# Side-chain chemistry of a minibinder against a DUF465 protein

The DUF465 domain-containing protein from Wenzhouxiangellaceae posed a mixed chemical problem. Its helices carried many lysines and arginines alongside exposed hydrophobic side chains, so a binder had to accommodate both charged and oily surfaces.

Target sequence: MSQSVIEKFRKFLSREERERILKREKLHKILKKMRKKQKELEEELAECHDVETASKLRKKIRILQEQRRKGTEMLAELRRLARQAEGGSHQSR

Starting sequence of the 84-residue minibinder: SPSEEEMNEIKSLIAEFDLDEQGKALAKLIDEHGISQLKKILEKFIETQKEEIAEGDEDEAQDAAYYLEAAERFLDFLNALEND

Co-folded model of the target and the binder:
Amino acid sequence: MSQSVIEKFRKFLSREERERILKREKLHKILKKMRKKQKELEEELAECHDVETASKLRKKIRILQEQRRKGTEMLAELRRLARQAEGGSHQSR
Amino acid sequence: SPSEEEMNEIKSLIAEFDLDEQGKALAKLIDEHGISQLKKILEKFIETQKEEIAEGDEDEAQDAAYYLEAAERFLDFLNALEND
């Protein structure tokens, strides 16, 4: 019984869907780590009184913000590709 | 509304990225709740994520969108399984 469900679930997902799911999972985890790191740097900046150190922290935060923006765009692209695959098959309804 | 335990069950299912292990976890939830009740749990989970997308900050909405897409996929599978 449970082995039959496992086989049906595996067949329910195409190879392309499985690959997209794995990419989304990895990207989601990376974005969460970047979010945590950005908060840590923002806390350091808030406590920082040295002008040169603060300038370096601001640059690191800006780089992380751009990386997160790019990651979010990649997630949106993966979603669009998933919808195109469905549409190319039976999306008239 | 779904219990915290039910919400955590769905999140744990989604967090399992090995498809064989995810299928095992899904089969276990089907055995524990039955397909009809598991669908109701998923539907309530989906509604919760939709609320978070609409009302949460950018980070919360992004997390909720991730959970929503995964939960919808499991609901589609359960519907296919019932109609077989």

All structures and binding outcomes here were computed predictions, not experimental measurements.

The starting binder met the target mainly through its second and fourth helices. Each mutation was made in the binder, on the best design up to that point (the current lead), and the mutant was compared with that lead.

## 1. Proline in place of Asp63

This mutant was predicted to bind far worse. Asp63, in helix 4, had formed a salt bridge with target Arg35, and the mutant could not be placed reliably. Proline removed the charge and may also have distorted the helix.

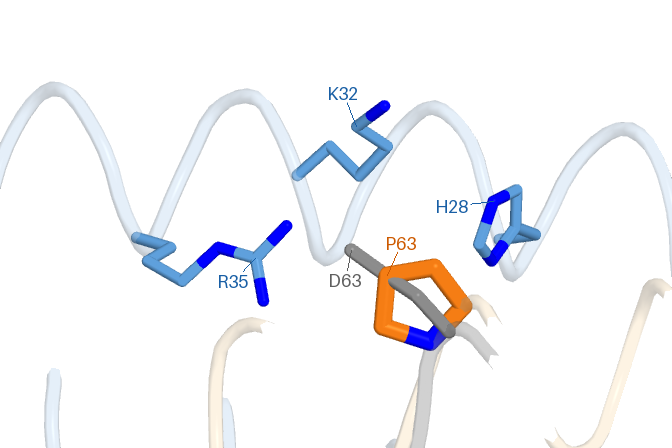
Proline (orange) in place of Asp63 (gray), overlaid on the earlier pose, with target His28, Lys32 and Arg35 in blue. Dashes in these pictures mark polar contacts in a single prediction; some don't hold up in repeat predictions, and the text doesn't count them.

## 2. Arginine in place of Glu69

The modelled grip on the target loosened sharply. Glu69, in helix 4, had paired with target Arg24 and Arg79, whereas the mutant had no dependable binding geometry. Reversing the charge probably turned attraction into repulsion.

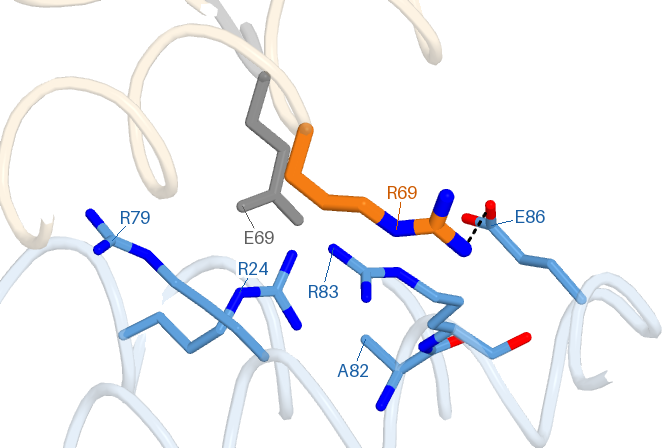
Arginine in place of Glu69, with target Arg24, Arg79 and Arg83.

## 3. Tyrosine in place of Gln22

This mutation weakened predicted binding. Both side chains rested against target Phe9 from helix 2, but in the mutant, binder Leu26 lost its own contact with Phe9. The bulkier ring may have displaced a useful hydrophobic neighbour.

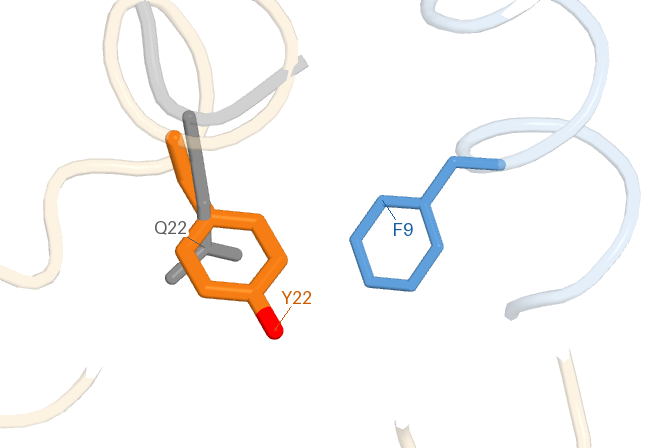
Tyrosine in place of Gln22, with target Phe9.

## 4. Tryptophan in place of Arg73

The computed interface was much less stable. Arg73, in helix 4, had lain against target Leu13 and Ile21, and no credible complex emerged with tryptophan. The flexible carbon chain of arginine perhaps fitted a space that a broad, rigid ring could not.

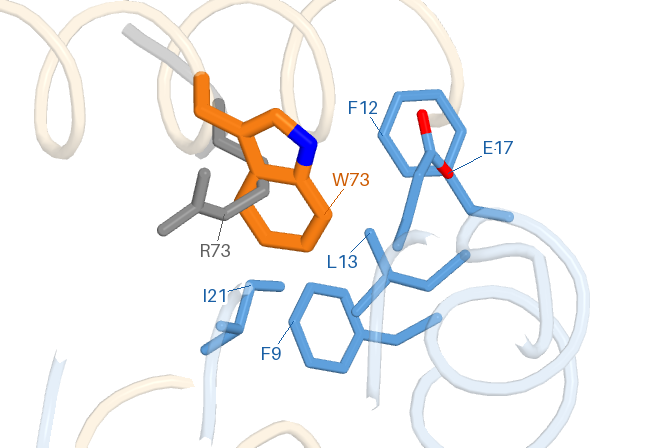
Tryptophan in place of Arg73, overlaid on the earlier pose, with target Phe9, Phe12, Leu13 and Ile21.

## 5. Arginine in place of Tyr66

Set against the current lead, this mutant was about equal in predicted binding and was not kept. Tyr66, in helix 4, had contacted target Glu25 and His28 and hydrogen-bonded to Glu25. Arginine retained both contacts and traded the hydrogen bond for a salt bridge, an attraction possibly offset by the basic surroundings.

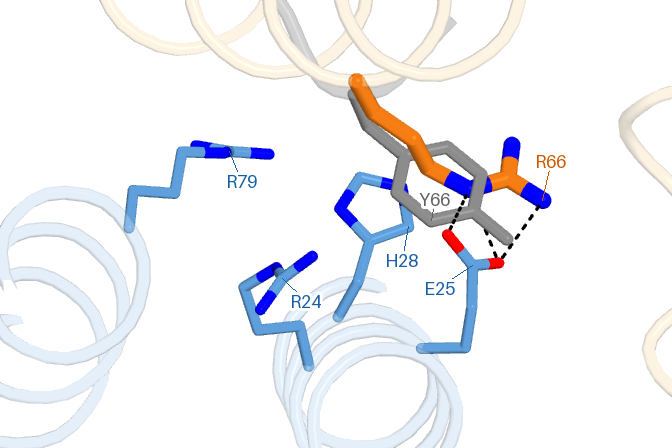
Arginine in place of Tyr66, with target Arg24, Glu25, His28 and Arg79.

## 6. Valine in place of Ala27

Predicted affinity decreased. Ala27, in helix 2, had sat against target Ser2 and Val5, and valine reached Ile6 as well. The added contact may have reflected crowding, and β-branched valine also suits a helix less well than alanine.

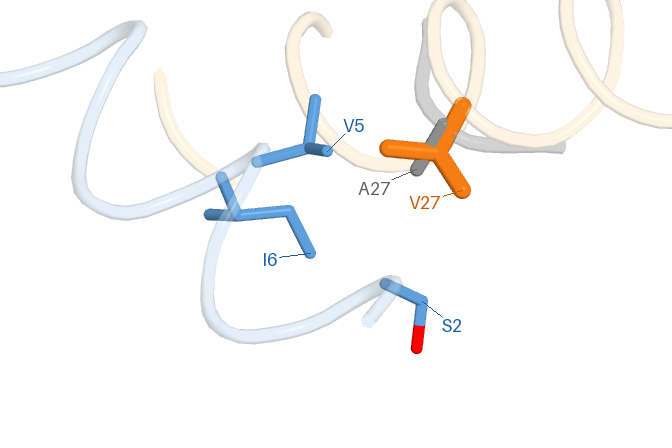
Valine in place of Ala27, with target Ser2, Val5 and Ile6.

## 7. Arginine in place of Asp63

The mutant was expected to bind far worse. With the salt bridge to target Arg35 removed, its position on the target became uncertain. A positive side chain was probably repelled by Arg35 and nearby target Lys32.

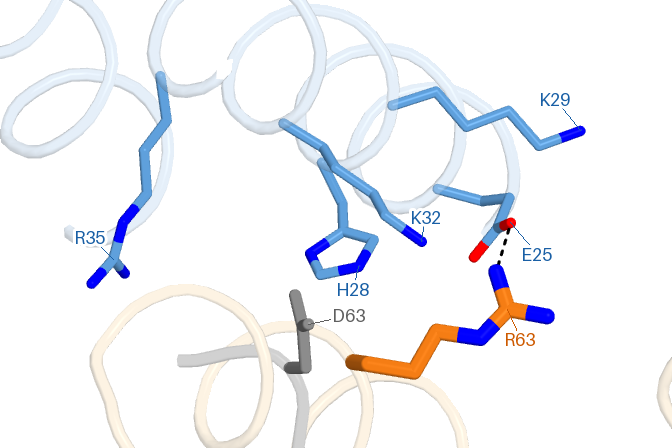
Arginine in place of Asp63, with target His28, Lys29, Lys32 and Arg35.

## 8. Alanine in place of Asp63

The predicted grip loosened greatly, again without a trustworthy placement. Alanine is small, neutral and comfortable in helices, so neither repulsion nor backbone strain seemed necessary for the loss. The simplest explanation covering proline, arginine and alanine was the missing carboxylate opposite target Arg35.

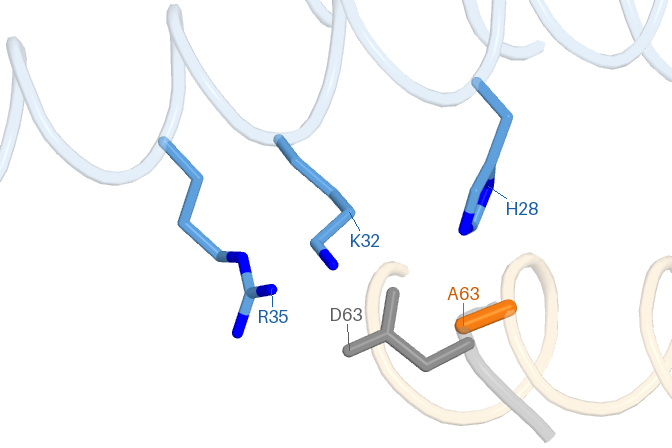
Alanine in place of Asp63, with target His28, Lys32 and Arg35.

## 9. Glycine in place of Asp20

This mutation severely weakened modelled binding. Asp20 had formed a salt bridge with target Arg10, and the mutant lacked a well-defined binding mode. Besides deleting the charge, glycine may have made helix 2 more flexible.

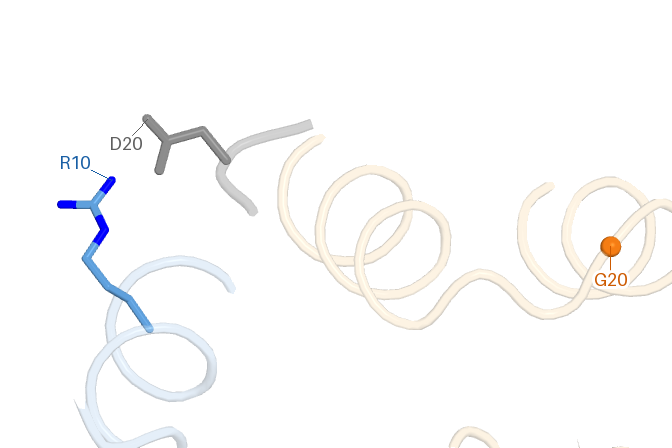
Glycine in place of Asp20, overlaid on the earlier pose, with target Arg10.

## 10. Glutamine in place of Asp20

The interface was predicted to be less stable. Glutamine only grazed target Ile6 and Arg10, and the salt bridge was gone. Losses with both neutral replacements suggested that the charge mattered, while glutamine's better fit to a helix may have limited the damage.

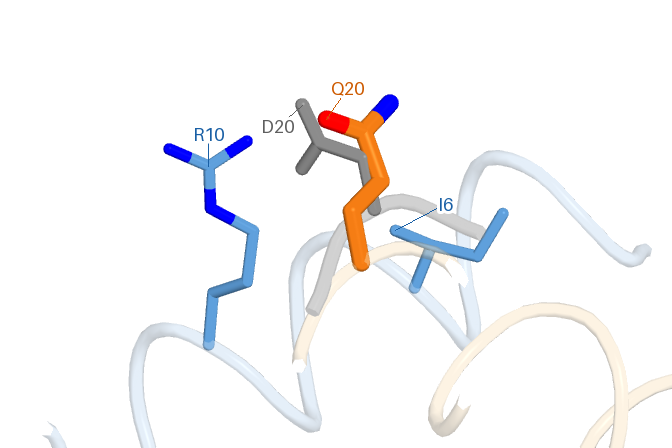
Glutamine in place of Asp20, with target Ile6 and Arg10.

## 11. Histidine in place of Tyr66

Compared with the current lead, still the starting design, this mutant showed superior predicted binding and became the new lead. Histidine stayed against target Glu25 and His28 but lacked tyrosine's hydrogen bond to Glu25. The contacts did not explain the gain, although a compact ring may have fitted more easily than tyrosine or arginine.

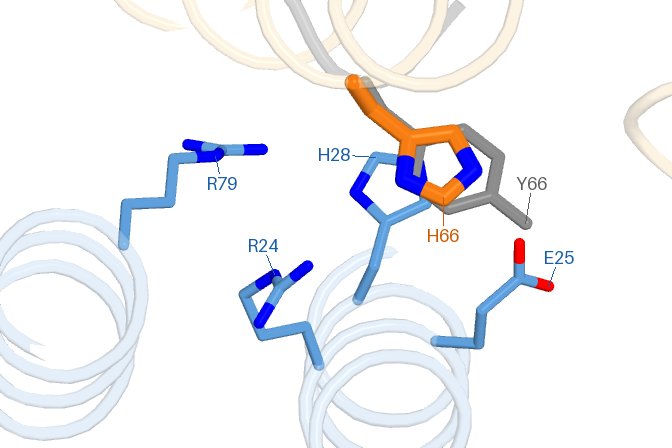
Histidine in place of Tyr66, with target Arg24, Glu25, His28 and Arg79.

## 12. Glutamate in place of Gln62

Computed affinity was maintained, and the His66 lead stood. In helix 4, a hydrogen bond to target Thr72 gave way to a salt bridge with target Arg79. One polar interaction apparently replaced another of similar worth.

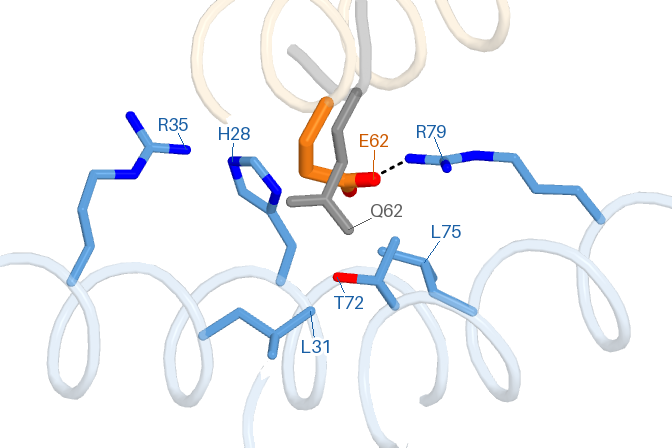
Glutamate in place of Gln62, with target Leu31, Thr72 and Arg79.

## 13. Proline in place of Phe17

This mutant was predicted to bind better and became the current lead, carrying both Pro17 and His66. Phe17, in a loop, had contacted target Leu22 and Glu25 at the start, but lay against target Lys29 in the His66 lead. Proline merely brushed Leu22 and Lys29, and binder Gln62 lost its hydrogen bond to target Thr72. These reduced contacts could not account for the improvement. Proline may instead have stiffened the loop in a favourable shape.

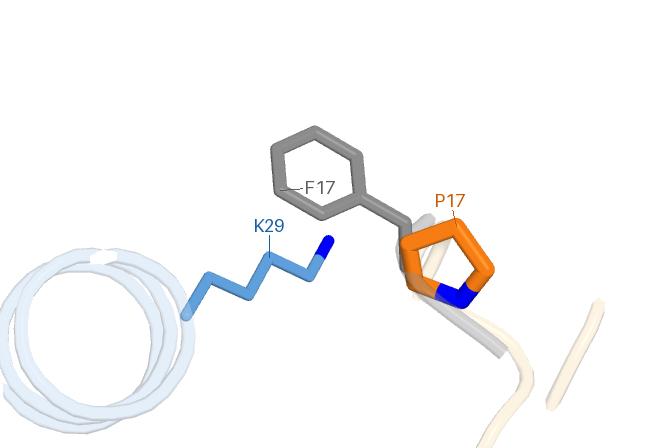
Proline in place of Phe17, with target Lys29.

## 14. Glutamate in place of Asp84

The modelled grip neither tightened nor loosened appreciably, and Asp84 was retained. This terminal residue had formed a salt bridge with target Lys8, whereas glutamate found no lasting partner. An ion pair at a presumably mobile chain end seemed to contribute little.

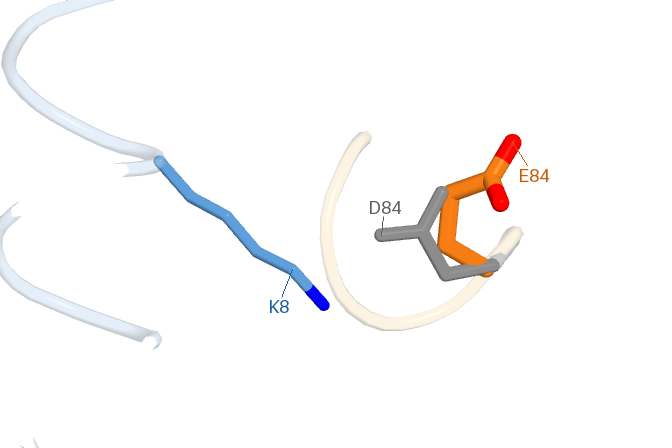
Glutamate in place of Asp84, with target Lys8.

## 15. Serine in place of Asp76

This mutation left predicted binding essentially unchanged and was not adopted. Asp76, in helix 4, had touched target Phe12, while serine met His90 near the target's C terminus. Probably neither small polar side chain buried much surface.

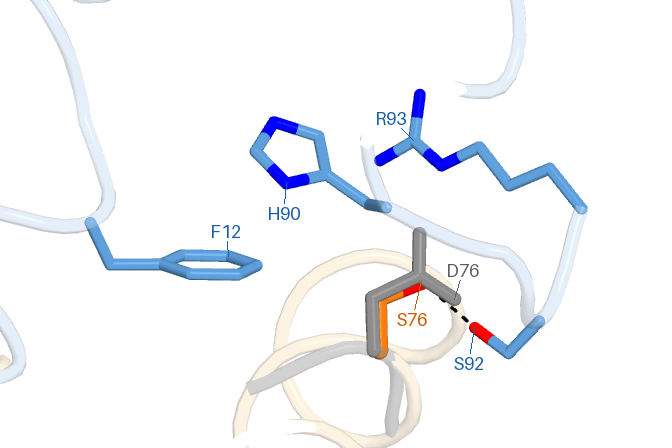
Serine in place of Asp76, with target Phe12 and His90.

## 16. Glutamate in place of Ala65

The computed interface was about as stable as before, so the lead kept alanine. Ala65, in helix 4, had skimmed target Arg79, and glutamate made only glancing contact with target Arg79 and Arg83, without a salt bridge. Hydrogen bonds appeared from binder Gln62 to target Thr72 and from binder Asp63 to target His28, but brought no evident benefit.

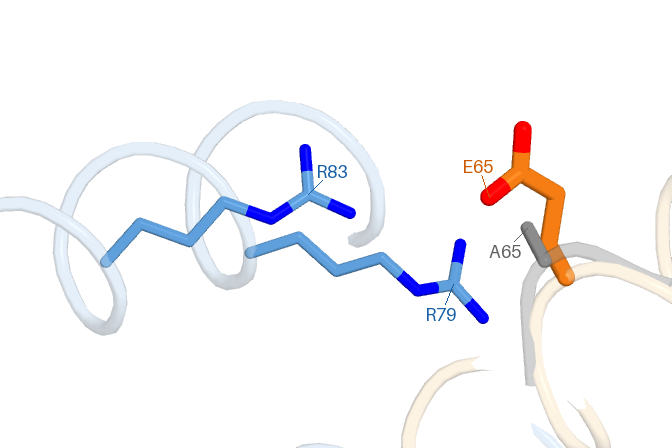
Glutamate in place of Ala65, with target Arg79 and Arg83.

## 17. Histidine in place of Asp31

Expected affinity held level with that of the current lead, which remained in place. Asp31, in helix 2, had scarcely reached target Met1, and histidine made no persistent contact, consistent with a peripheral position.

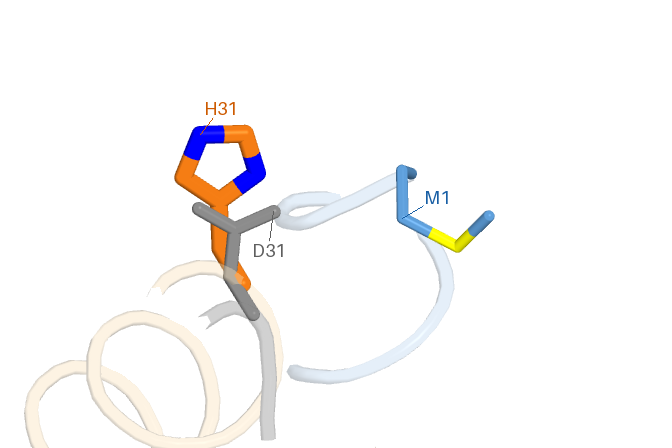
Histidine in place of Asp31, with target Met1.

## The resulting design and the target's preferences

The best design carried histidine in place of Tyr66 and proline in place of Phe17. It was predicted to bind far better than the starting design, and its interface was modelled with confidence.

Final sequence: SPSEEEMNEIKSLIAEPDLDEQGKALAKLIDEHGISQLKKILEKFIETQKEEIAEGDEDEAQDAAHYLEAAERFLDFLNALEND

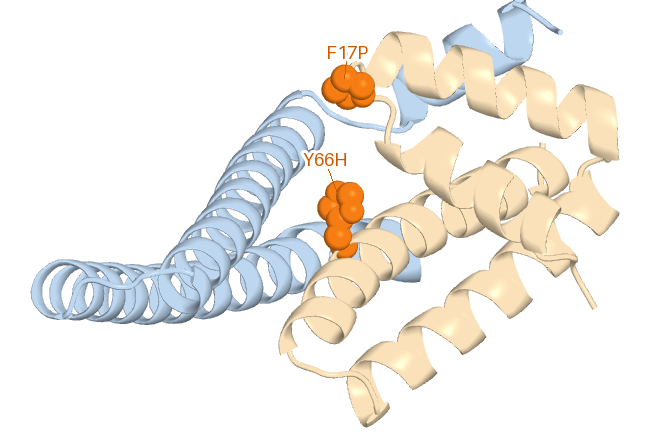
The final complex, with the target in pale blue, the binder in pale orange, and binder Pro17 and His66 as orange spheres.

The predictions favoured acidic side chains paired directly with target arginines. Binder Asp63 met target Arg35, Glu69 met target Arg24 and Arg79, and Asp20 met target Arg18 in the final model, having first paired with Arg10. Every replacement tried at these positions lowered predicted binding. Binder Asp59 also bridged to target Arg35 and Arg68 but was not varied. Extra acids at binder positions 62 and 65 brought no clear gain.

Hydrophobic contact centred on target Phe9, which was covered by binder Leu26, Phe74 and Phe77, although these three were never mutated. Around that patch, the predictions preferred a small alanine at binder position 27, glutamine over tyrosine at 22, and flexible arginine over tryptophan at 73. Elsewhere they favoured a compact histidine at 66 and proline in the loop at 17. They argued against neutralising or reversing the arginine-paired acids, replacing them with helix-breaking residues, or adding bulk beside the hydrophobic patch.